# Reshaping a minibinder against a halobacterial monoamine oxidase

The surface this binder covers is mostly loop, with a little helix and strand: a patch of phenylalanine, alanine and proline, with acidic side chains nearby. It belongs to a monoamine oxidase from Halobacteria, possibly just one domain of it.

Target: MTGSTDDGEETDGGSTDSSYFERLNVGETHRTRGRTITGADVANFAGVSGDFNELHTDAEAMADSQFGERVAHGALVFSVMTELLTVAVARRARRARGLGVDRLRFAAPVFVGHTIHVELEVAGKEHRDHPEATGLVRYGAAAVDQNGDTVCSCELLALVR

Starting 64-residue binder: RSLPERLAGMPPEEALKKGVLSLATQAMNSSDPEGALREAEAEPRYPEEMKRRVREVLEEYGVI

Predicted structure:
Amino acid sequence: MTGSTDDGEETDGGSTDSSYFERLNVGETHRTRGRTITGADVANFAGVSGDFNELHTDAEAMADSQFGERVAHGALVFSVMTELLTVAVARRARRARGLGVDRLRFAAPVFVGHTIHVELEVAGKEHRDHPEATGLVRYGAAAVDQNGDTVCSCELLALVR
Amino acid sequence: RSLPERLAGMPPEEALKKGVLSLATQAMNSSDPEGALREAEAEPRYPEEMKRRVREVLEEYGVI
Repeated sequence: MTGSTDDGEETDGGSTDSSYFERLNVGETHRTRGRTITGADVANFAGVSGDFNELHTDAEAMADSQFGERVAHGALVFSVMTELLTVAVARRARRARGLGVDRLRFAAPVFVGHTIHVELEVAGKEHRDHPEATGLVRYGAAAVDQNGDTVCSCELLALVR
Repeated sequence: RSLPERLAGMPPEEALKKGVLSLATQAMNSSDPEGALREAEAEPRYPEEMKRRVREVLEEYGVI
């Protein structure tokens, strides 16, 4: 029985005073919305980054290649992943300060027209004696395409309340 | 799972294609593409044909 119930009672007129950090469980997961990487996204990123390699820009050459289609820049994929991660963490951890990203890996190509989402897991948590935060949370994160393949992965480190 | 472990669970033709694309992607997005390629070439679990194709792709697109 999962019966750690508050007897179905909602705390009303006063918040339950456990912090968001204290309510997080290691192993807790979240899946973000998807985002399709478009030809416009790739063209714009080529312009911003200066990376106009034919891998990203020449649809005809890539159709004849082992890739089969233009490939998104890895940095573009990570940028999209960062946006999805930021929204997911902010929504779940009410207040969070990102400390950094570890173990960033580009595991597989993302082609123009493909959709990615992020799967986020609470991999660890540690209390911290810090005036502005309750603790440190390590999130495992994977960008996953529409076929279920991990295309990019990292660990997000955040101080949270 | 590691890439070698994932590839071991696939039919050989699919494993070869996905392995080449994944390893090329890693190298293309590395600050040291030749180092990334050498690391992949040192992995005994990748077939020699896969390693050769990765090098060919990276050379063709000017990555190395």

Every complex here is a model, and every binding outcome is predicted rather than measured.

The binder initially docks through helices 2 and 4. Each design is built on, and compared with, the best so far: the incumbent.

## T25S/N29D/R53K

What does T25S/N29D/R53K do to affinity?

Prediction: Lowers it. In helix 2, Thr25 rests on target Ala108 and Pro109, and Asn29 on target Phe106; helix 4's Arg53 grazes target Gln66. The variant has no reliable placement. Trimming a methyl and adding charge beside nonpolar residues could both hurt.

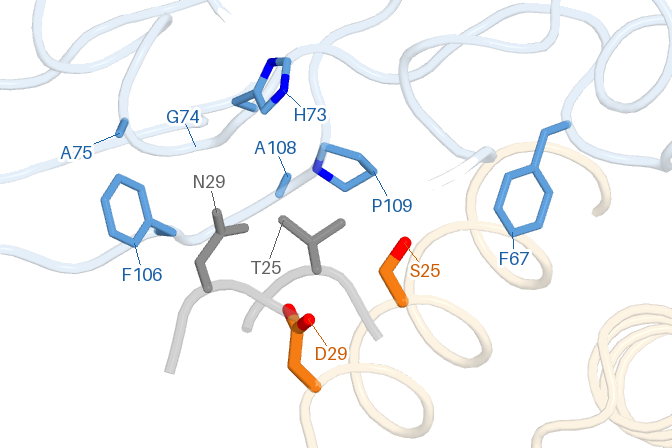
T25S and N29D near target Phe106, Ala108 and Pro109, with old side chains gray, new ones orange and target residues blue. Only one of the repeated predictions is pictured each time, with dashes for its possible hydrogen bonds; a bond that most other predictions lack is treated as absent in the text.

## L21V/V57H

Can you tell whether L21V/V57H damages the interface?

Prediction: Yes, binding likely suffers. Leu21 and Val57 both lean on target Phe67, Leu21 also reaching Pro109. The variant's docking is uncertain, but shortening one side chain and making the other polar may weaken that packing.

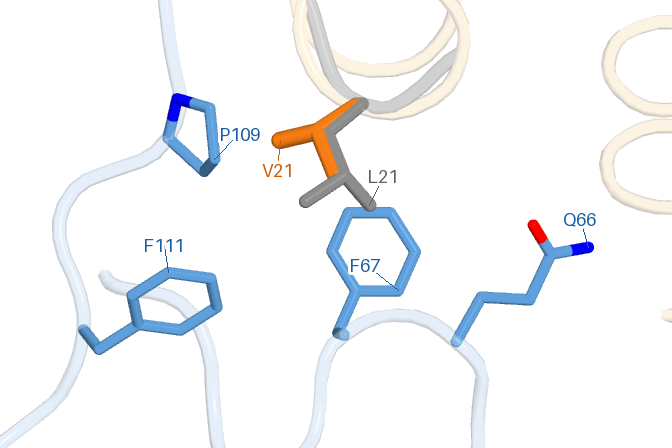
L21V, laid onto the earlier design's pose, beside target Phe67 and Pro109.

## T25Y

A colleague thinks T25Y binds more poorly than the incumbent. True?

Prediction: No, it binds more strongly. Tyrosine keeps threonine's contacts with target Ala108 and Pro109 and adds Phe106, probably burying more nonpolar surface. T25Y carries forward.

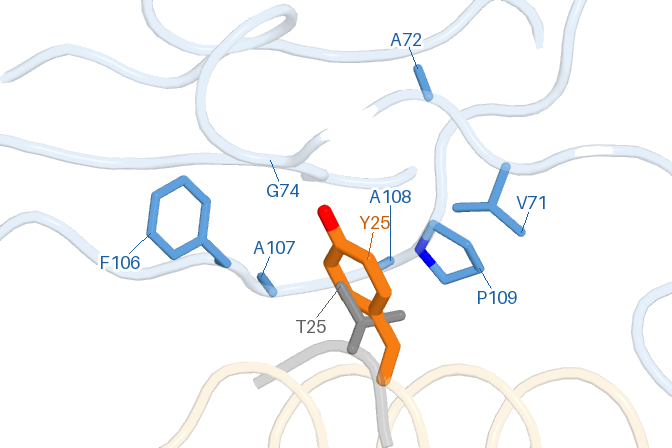
T25Y against target Phe106, Ala108 and Pro109.

## N29F

How does N29F affect affinity?

Prediction: It falls. Asn29 lies against target Phe106, and with phenylalanine there the model finds no convincing arrangement. Another ring, one turn from the binder's Tyr25, may be too bulky.

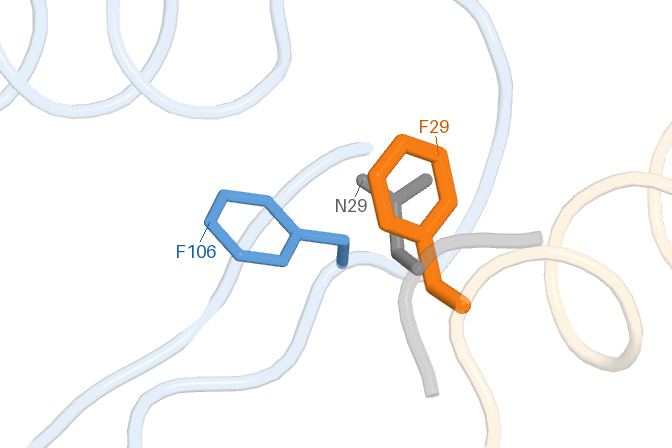
N29F beside target Phe106.

## V20T/L21R/S22N

Does V20T/L21R/S22N harm the interface?

Prediction: No, it likely benefits binding. Thr20 and Asn22 turn glancing contacts into packing on target Gln66 and Ala108, respectively. Arg21 retains leucine's contact with target Phe67, adds Phe111 and hydrogen-bonds to the backbone of Gln66 and Phe67. All three carry forward, sharing the credit.

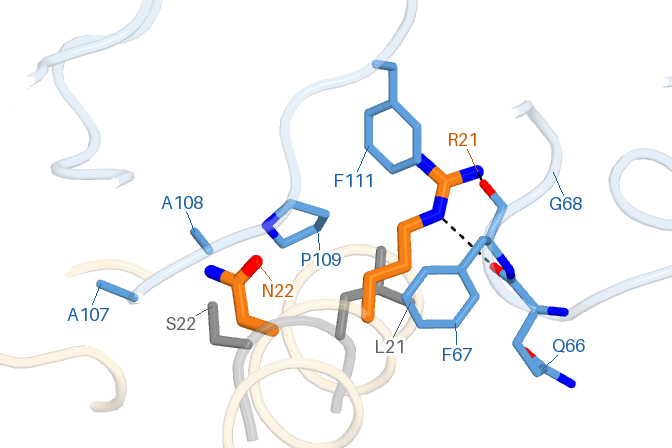
L21R and S22N near target Gln66, Phe67, Ala108 and Phe111.

## R21A

Is my colleague right that R21A weakens binding?

Prediction: No, binding is comparable. Alanine gives up the backbone hydrogen bonds and target Phe111 but still touches Phe67, while the binder's Tyr25 picks up target Val71. Arginine's extra contacts look dispensable, though the incumbent keeps it.

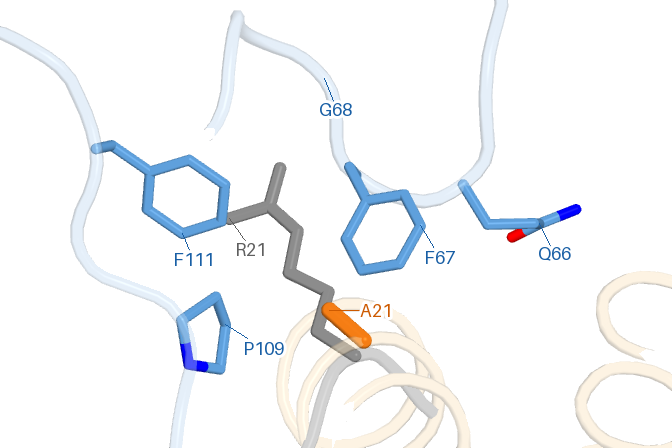
R21A beside target Gln66, Phe67 and Phe111.

## R6H/Q26L/N29L

What happens to affinity with R6H/Q26L/N29L?

Prediction: It drops sharply. In the incumbent, helix 1's Arg6 forms a salt bridge with target Asp149, Gln26 hydrogen-bonds to target Ala107's backbone, and Asn29 meets target Phe106. No dependable complex emerges. Leucine's side chain cannot hydrogen-bond, which is one possible cause.

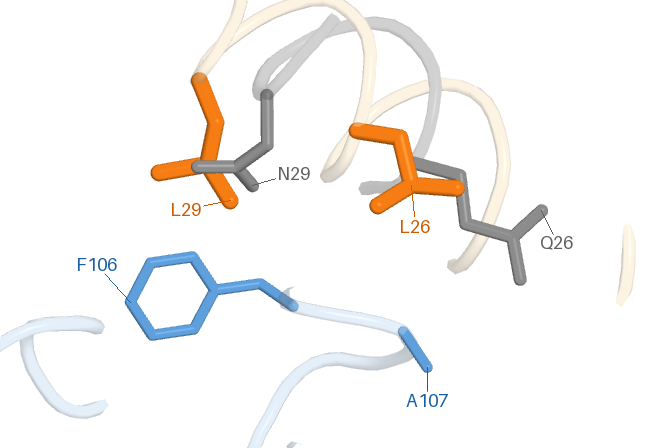
Q26L and N29L near target Phe106 and Ala107.

## R6D/Q26D

Would R6D/Q26D damage the interface?

Prediction: Yes, binding likely suffers badly. Asp6 loses arginine's bridge to target Asp149, and Asp26 trades target Ala107's backbone for a salt bridge with Arg105. The binder's Thr20 and Tyr25 also shed contacts. The new bridge apparently cannot cover these losses.

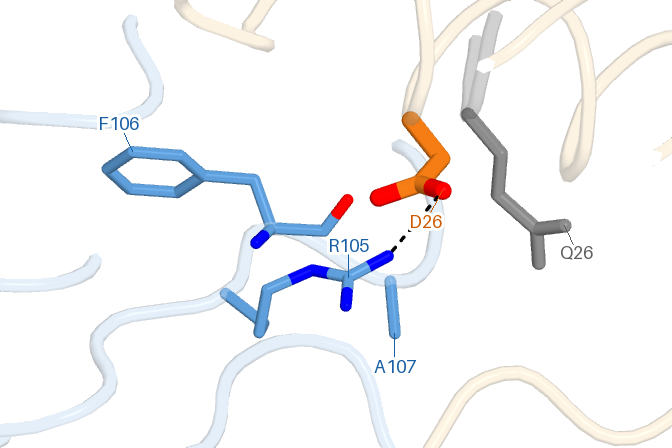
Q26D near target Arg105 and Ala107.

## E60R

My colleague expects E60R to bind less well. Do you agree?

Prediction: No, it binds more tightly. Helix 4's Glu60 has no lasting partner. Arginine forms a salt bridge with target Glu54, hydrogen-bonds to the backbone of Ala61 and Asp64, and rests on Ser65. A long, positive donor seems to suit this acidic corner. E60R carries forward.

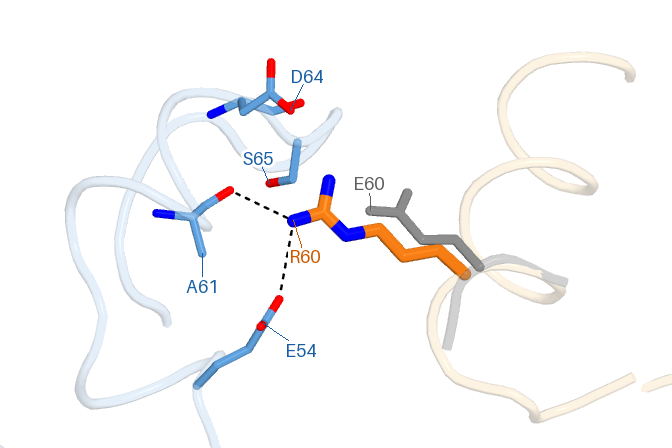
E60R among target Glu54, Ala61, Asp64 and Ser65.

## N22Y

What does N22Y do to affinity?

Prediction: Nothing meaningful. Asn22 only brushes the target here, whereas tyrosine covers target Ala108, Pro109 and Asp149, hydrogen-bonding to the last. The binder's Arg21 and Gln26 each lose a contact, perhaps cancelling the gain. Asn22 stays.

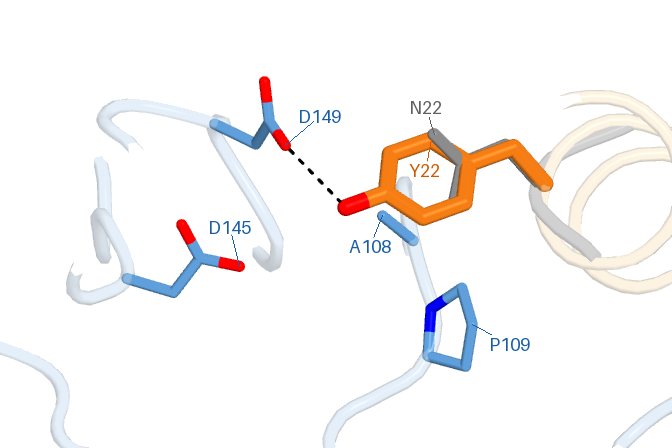
N22Y beside target Ala108, Pro109 and Asp149.

## N22A/N29H

Is the interface hurt by N22A/N29H?

Prediction: Yes, binding likely weakens. Position 22 still only skims the target, and His29 meets target Phe106 as asparagine did. The binder's Tyr25 loses target Phe67, but the contacts offer no clear explanation.

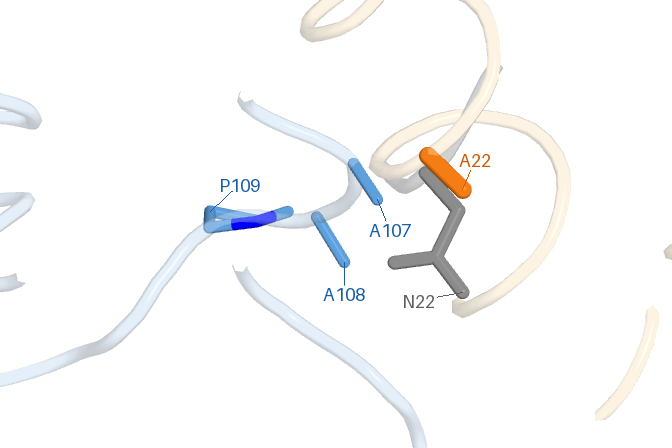
N22A near target Ala107, Ala108 and Pro109.

## T20I/R21A/A24K

Is T20I/R21A/A24K a poorer binder, as my colleague suspects?

Prediction: Yes, by a wide margin. Thr20 sits on target Gln66, Arg21 grips the same loop and Ala24 grazes its Phe67. The variant cannot be placed with confidence. Since R21A alone was tolerated earlier, suspicion falls on the bulkier Ile20, the long, charged Lys24 or the combination.

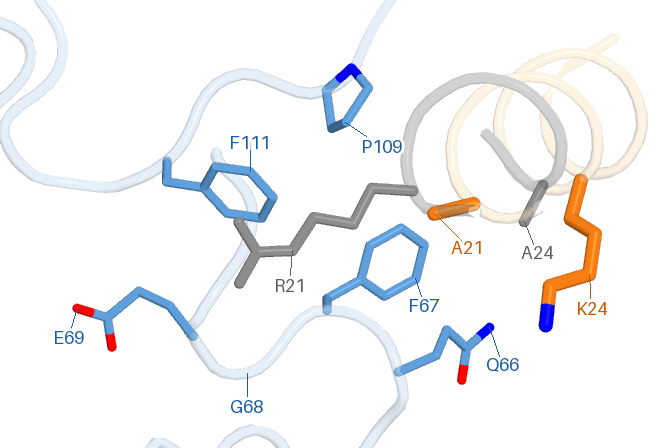
R21A and A24K near target Gln66, Phe67 and Phe111.

## N29V

Where does N29V leave affinity?

Prediction: It holds steady. Valine touches target Phe106 just as asparagine does, suggesting that compactness matters more here than an amide. The incumbent keeps Asn29.

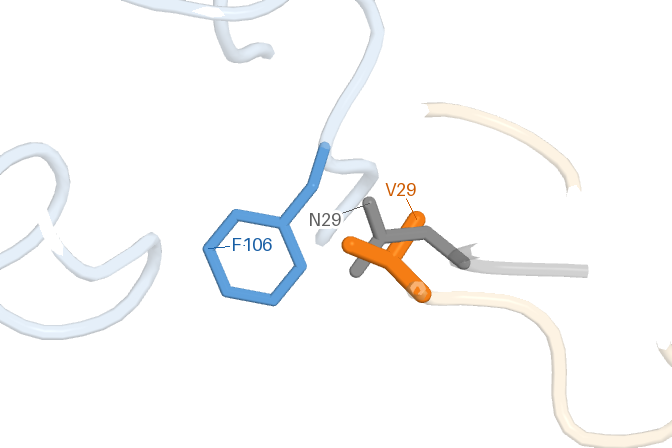
N29V beside target Phe106.

## K18Y/R60I

Does K18Y/R60I compromise the interface?

Prediction: Yes, binding likely suffers. Tyr18 replaces lysine's salt bridge to target Asp149 with a hydrogen bond and packing. Ile60 loses all of arginine's contacts, including target Glu54. Either could contribute, though the gain from E60R points toward position 60.

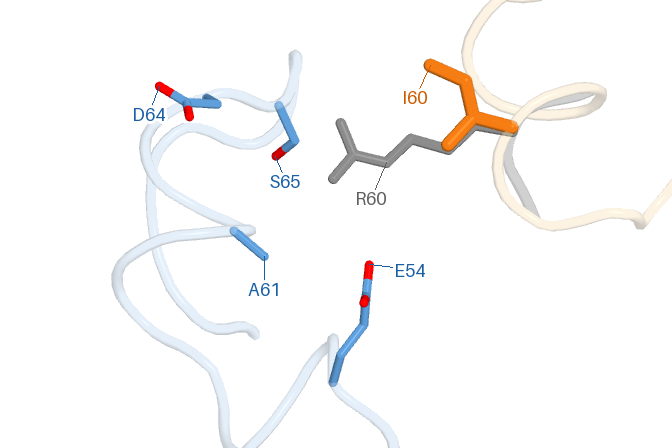
R60I near target Glu54, Ala61, Asp64 and Ser65.

## R6E/Y61F

My colleague says R6E/Y61F trails the incumbent. What do you think?

Prediction: No, it binds more strongly. Phe61 forfeits tyrosine's hydrogen bond to target Glu54 but still packs on Glu54 and Leu55, adding Met62, Ser65 and Phe67. Glu6 swaps a salt bridge for like charge near target Asp149. Broader packing plausibly outweighs that, though neither substitution is tested alone. Both carry forward.

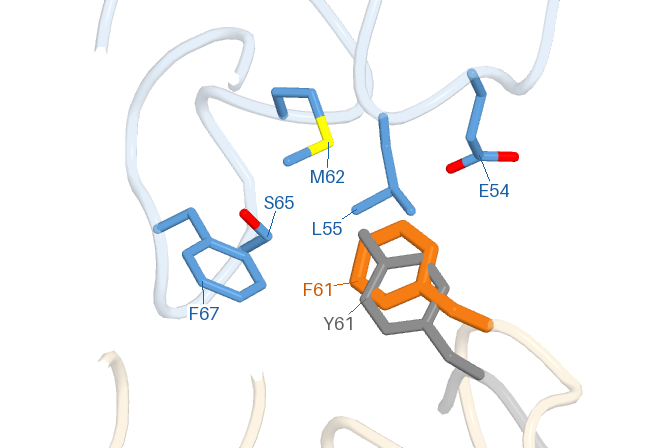
Y61F among target Glu54, Leu55, Met62, Ser65 and Phe67.

## E6D/N22F/R60M

How does affinity respond to E6D/N22F/R60M?

Prediction: It declines. Asp6 remains a negative charge near target Asp149, and Phe22 extends from target Ala108 to Pro109 and Asp149. Met60 touches target Ser65 but lacks arginine's salt bridge and backbone hydrogen bonds, the likeliest cost.

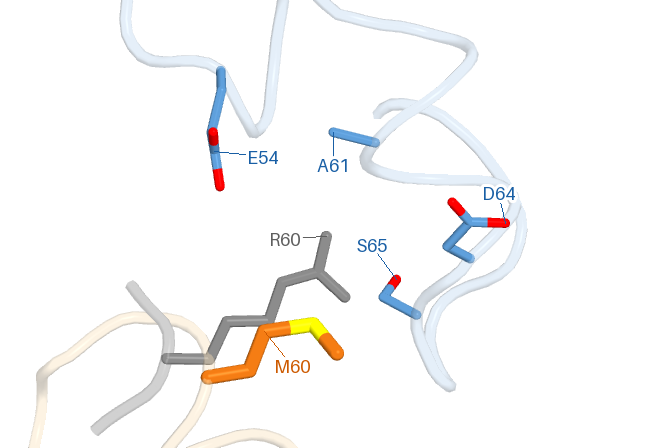
R60M near target Glu54, Ala61, Asp64 and Ser65.

## R53I

Can you say whether R53I damages the interface?

Prediction: No, binding likely holds. Isoleucine settles on target Gln66, which arginine only grazes. The binder's Thr20 and Val57 each lose a contact and Arg60 loses its salt bridge, so this may be an even trade. Arg53 stays.

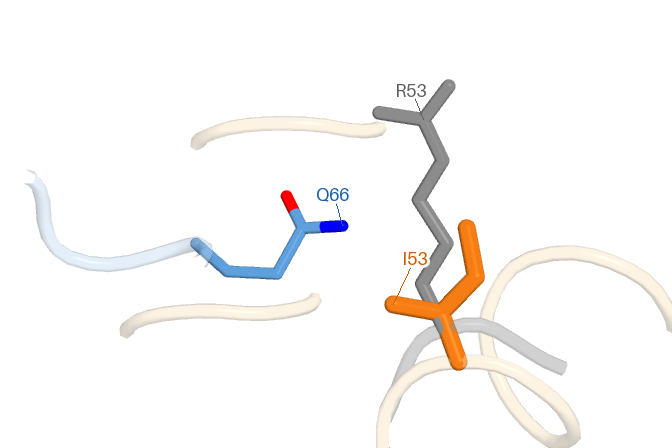
R53I beside target Gln66.

## S31A

Does S31A bind more poorly, as my colleague believes?

Prediction: No, binding is comparable. Neither serine nor alanine at this loop position keeps contact with the target. Ser31 stays.

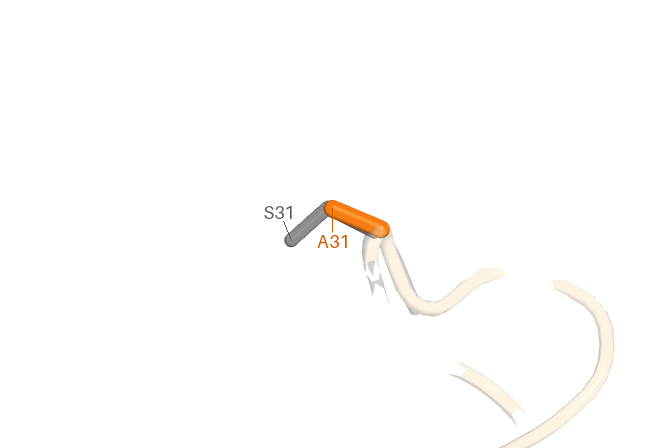
S31A, with no target residue close enough to draw.

## What this target wants

The best design carries R6E/V20T/L21R/S22N/T25Y/E60R/Y61F. Its modeled interface is confident, and it is predicted to bind far better than the starting binder.

Final binder: RSLPEELAGMPPEEALKKGTRNLAYQAMNSSDPEGALREAEAEPRYPEEMKRRVREVLERFGVI

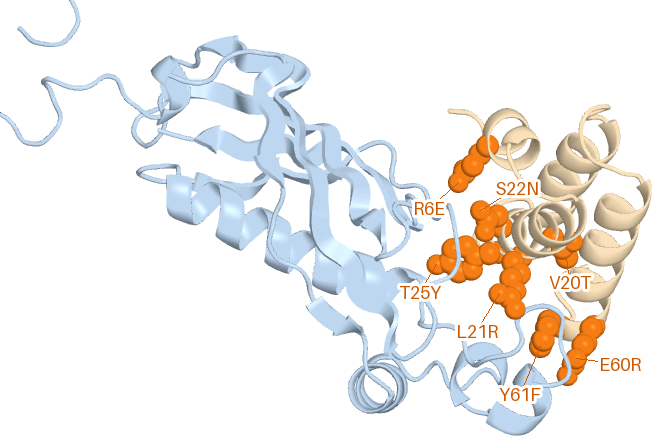
The final complex, with the target pale blue, the binder pale orange and side chains that differ from the start as orange spheres.

The predictions most clearly favor two binder residues, each tested alone: Tyr25, spread over target Val71 and the Phe106–Pro109 loop, and Arg60, reaching target Glu54 and nearby backbone. They also favor Phe61, alongside Glu6. Phe61 joins the binder's Met28 and Val57 in nonpolar packing around target Phe67.

Keep Gln26 for target Ala107's backbone and Lys18 for target Asp149, although the evidence comes only from combined substitutions. Position 29 suits compact asparagine or valine. Positions 21, 22, 31 and 53 tolerate the single changes tried on the improved designs.

The predictions argue against phenylalanine at 29 and, less directly, against nonpolar residues at 60 or extra bulk at 20 and 24. Extra contacts alone, as Tyr22 shows, do not guarantee better predicted binding.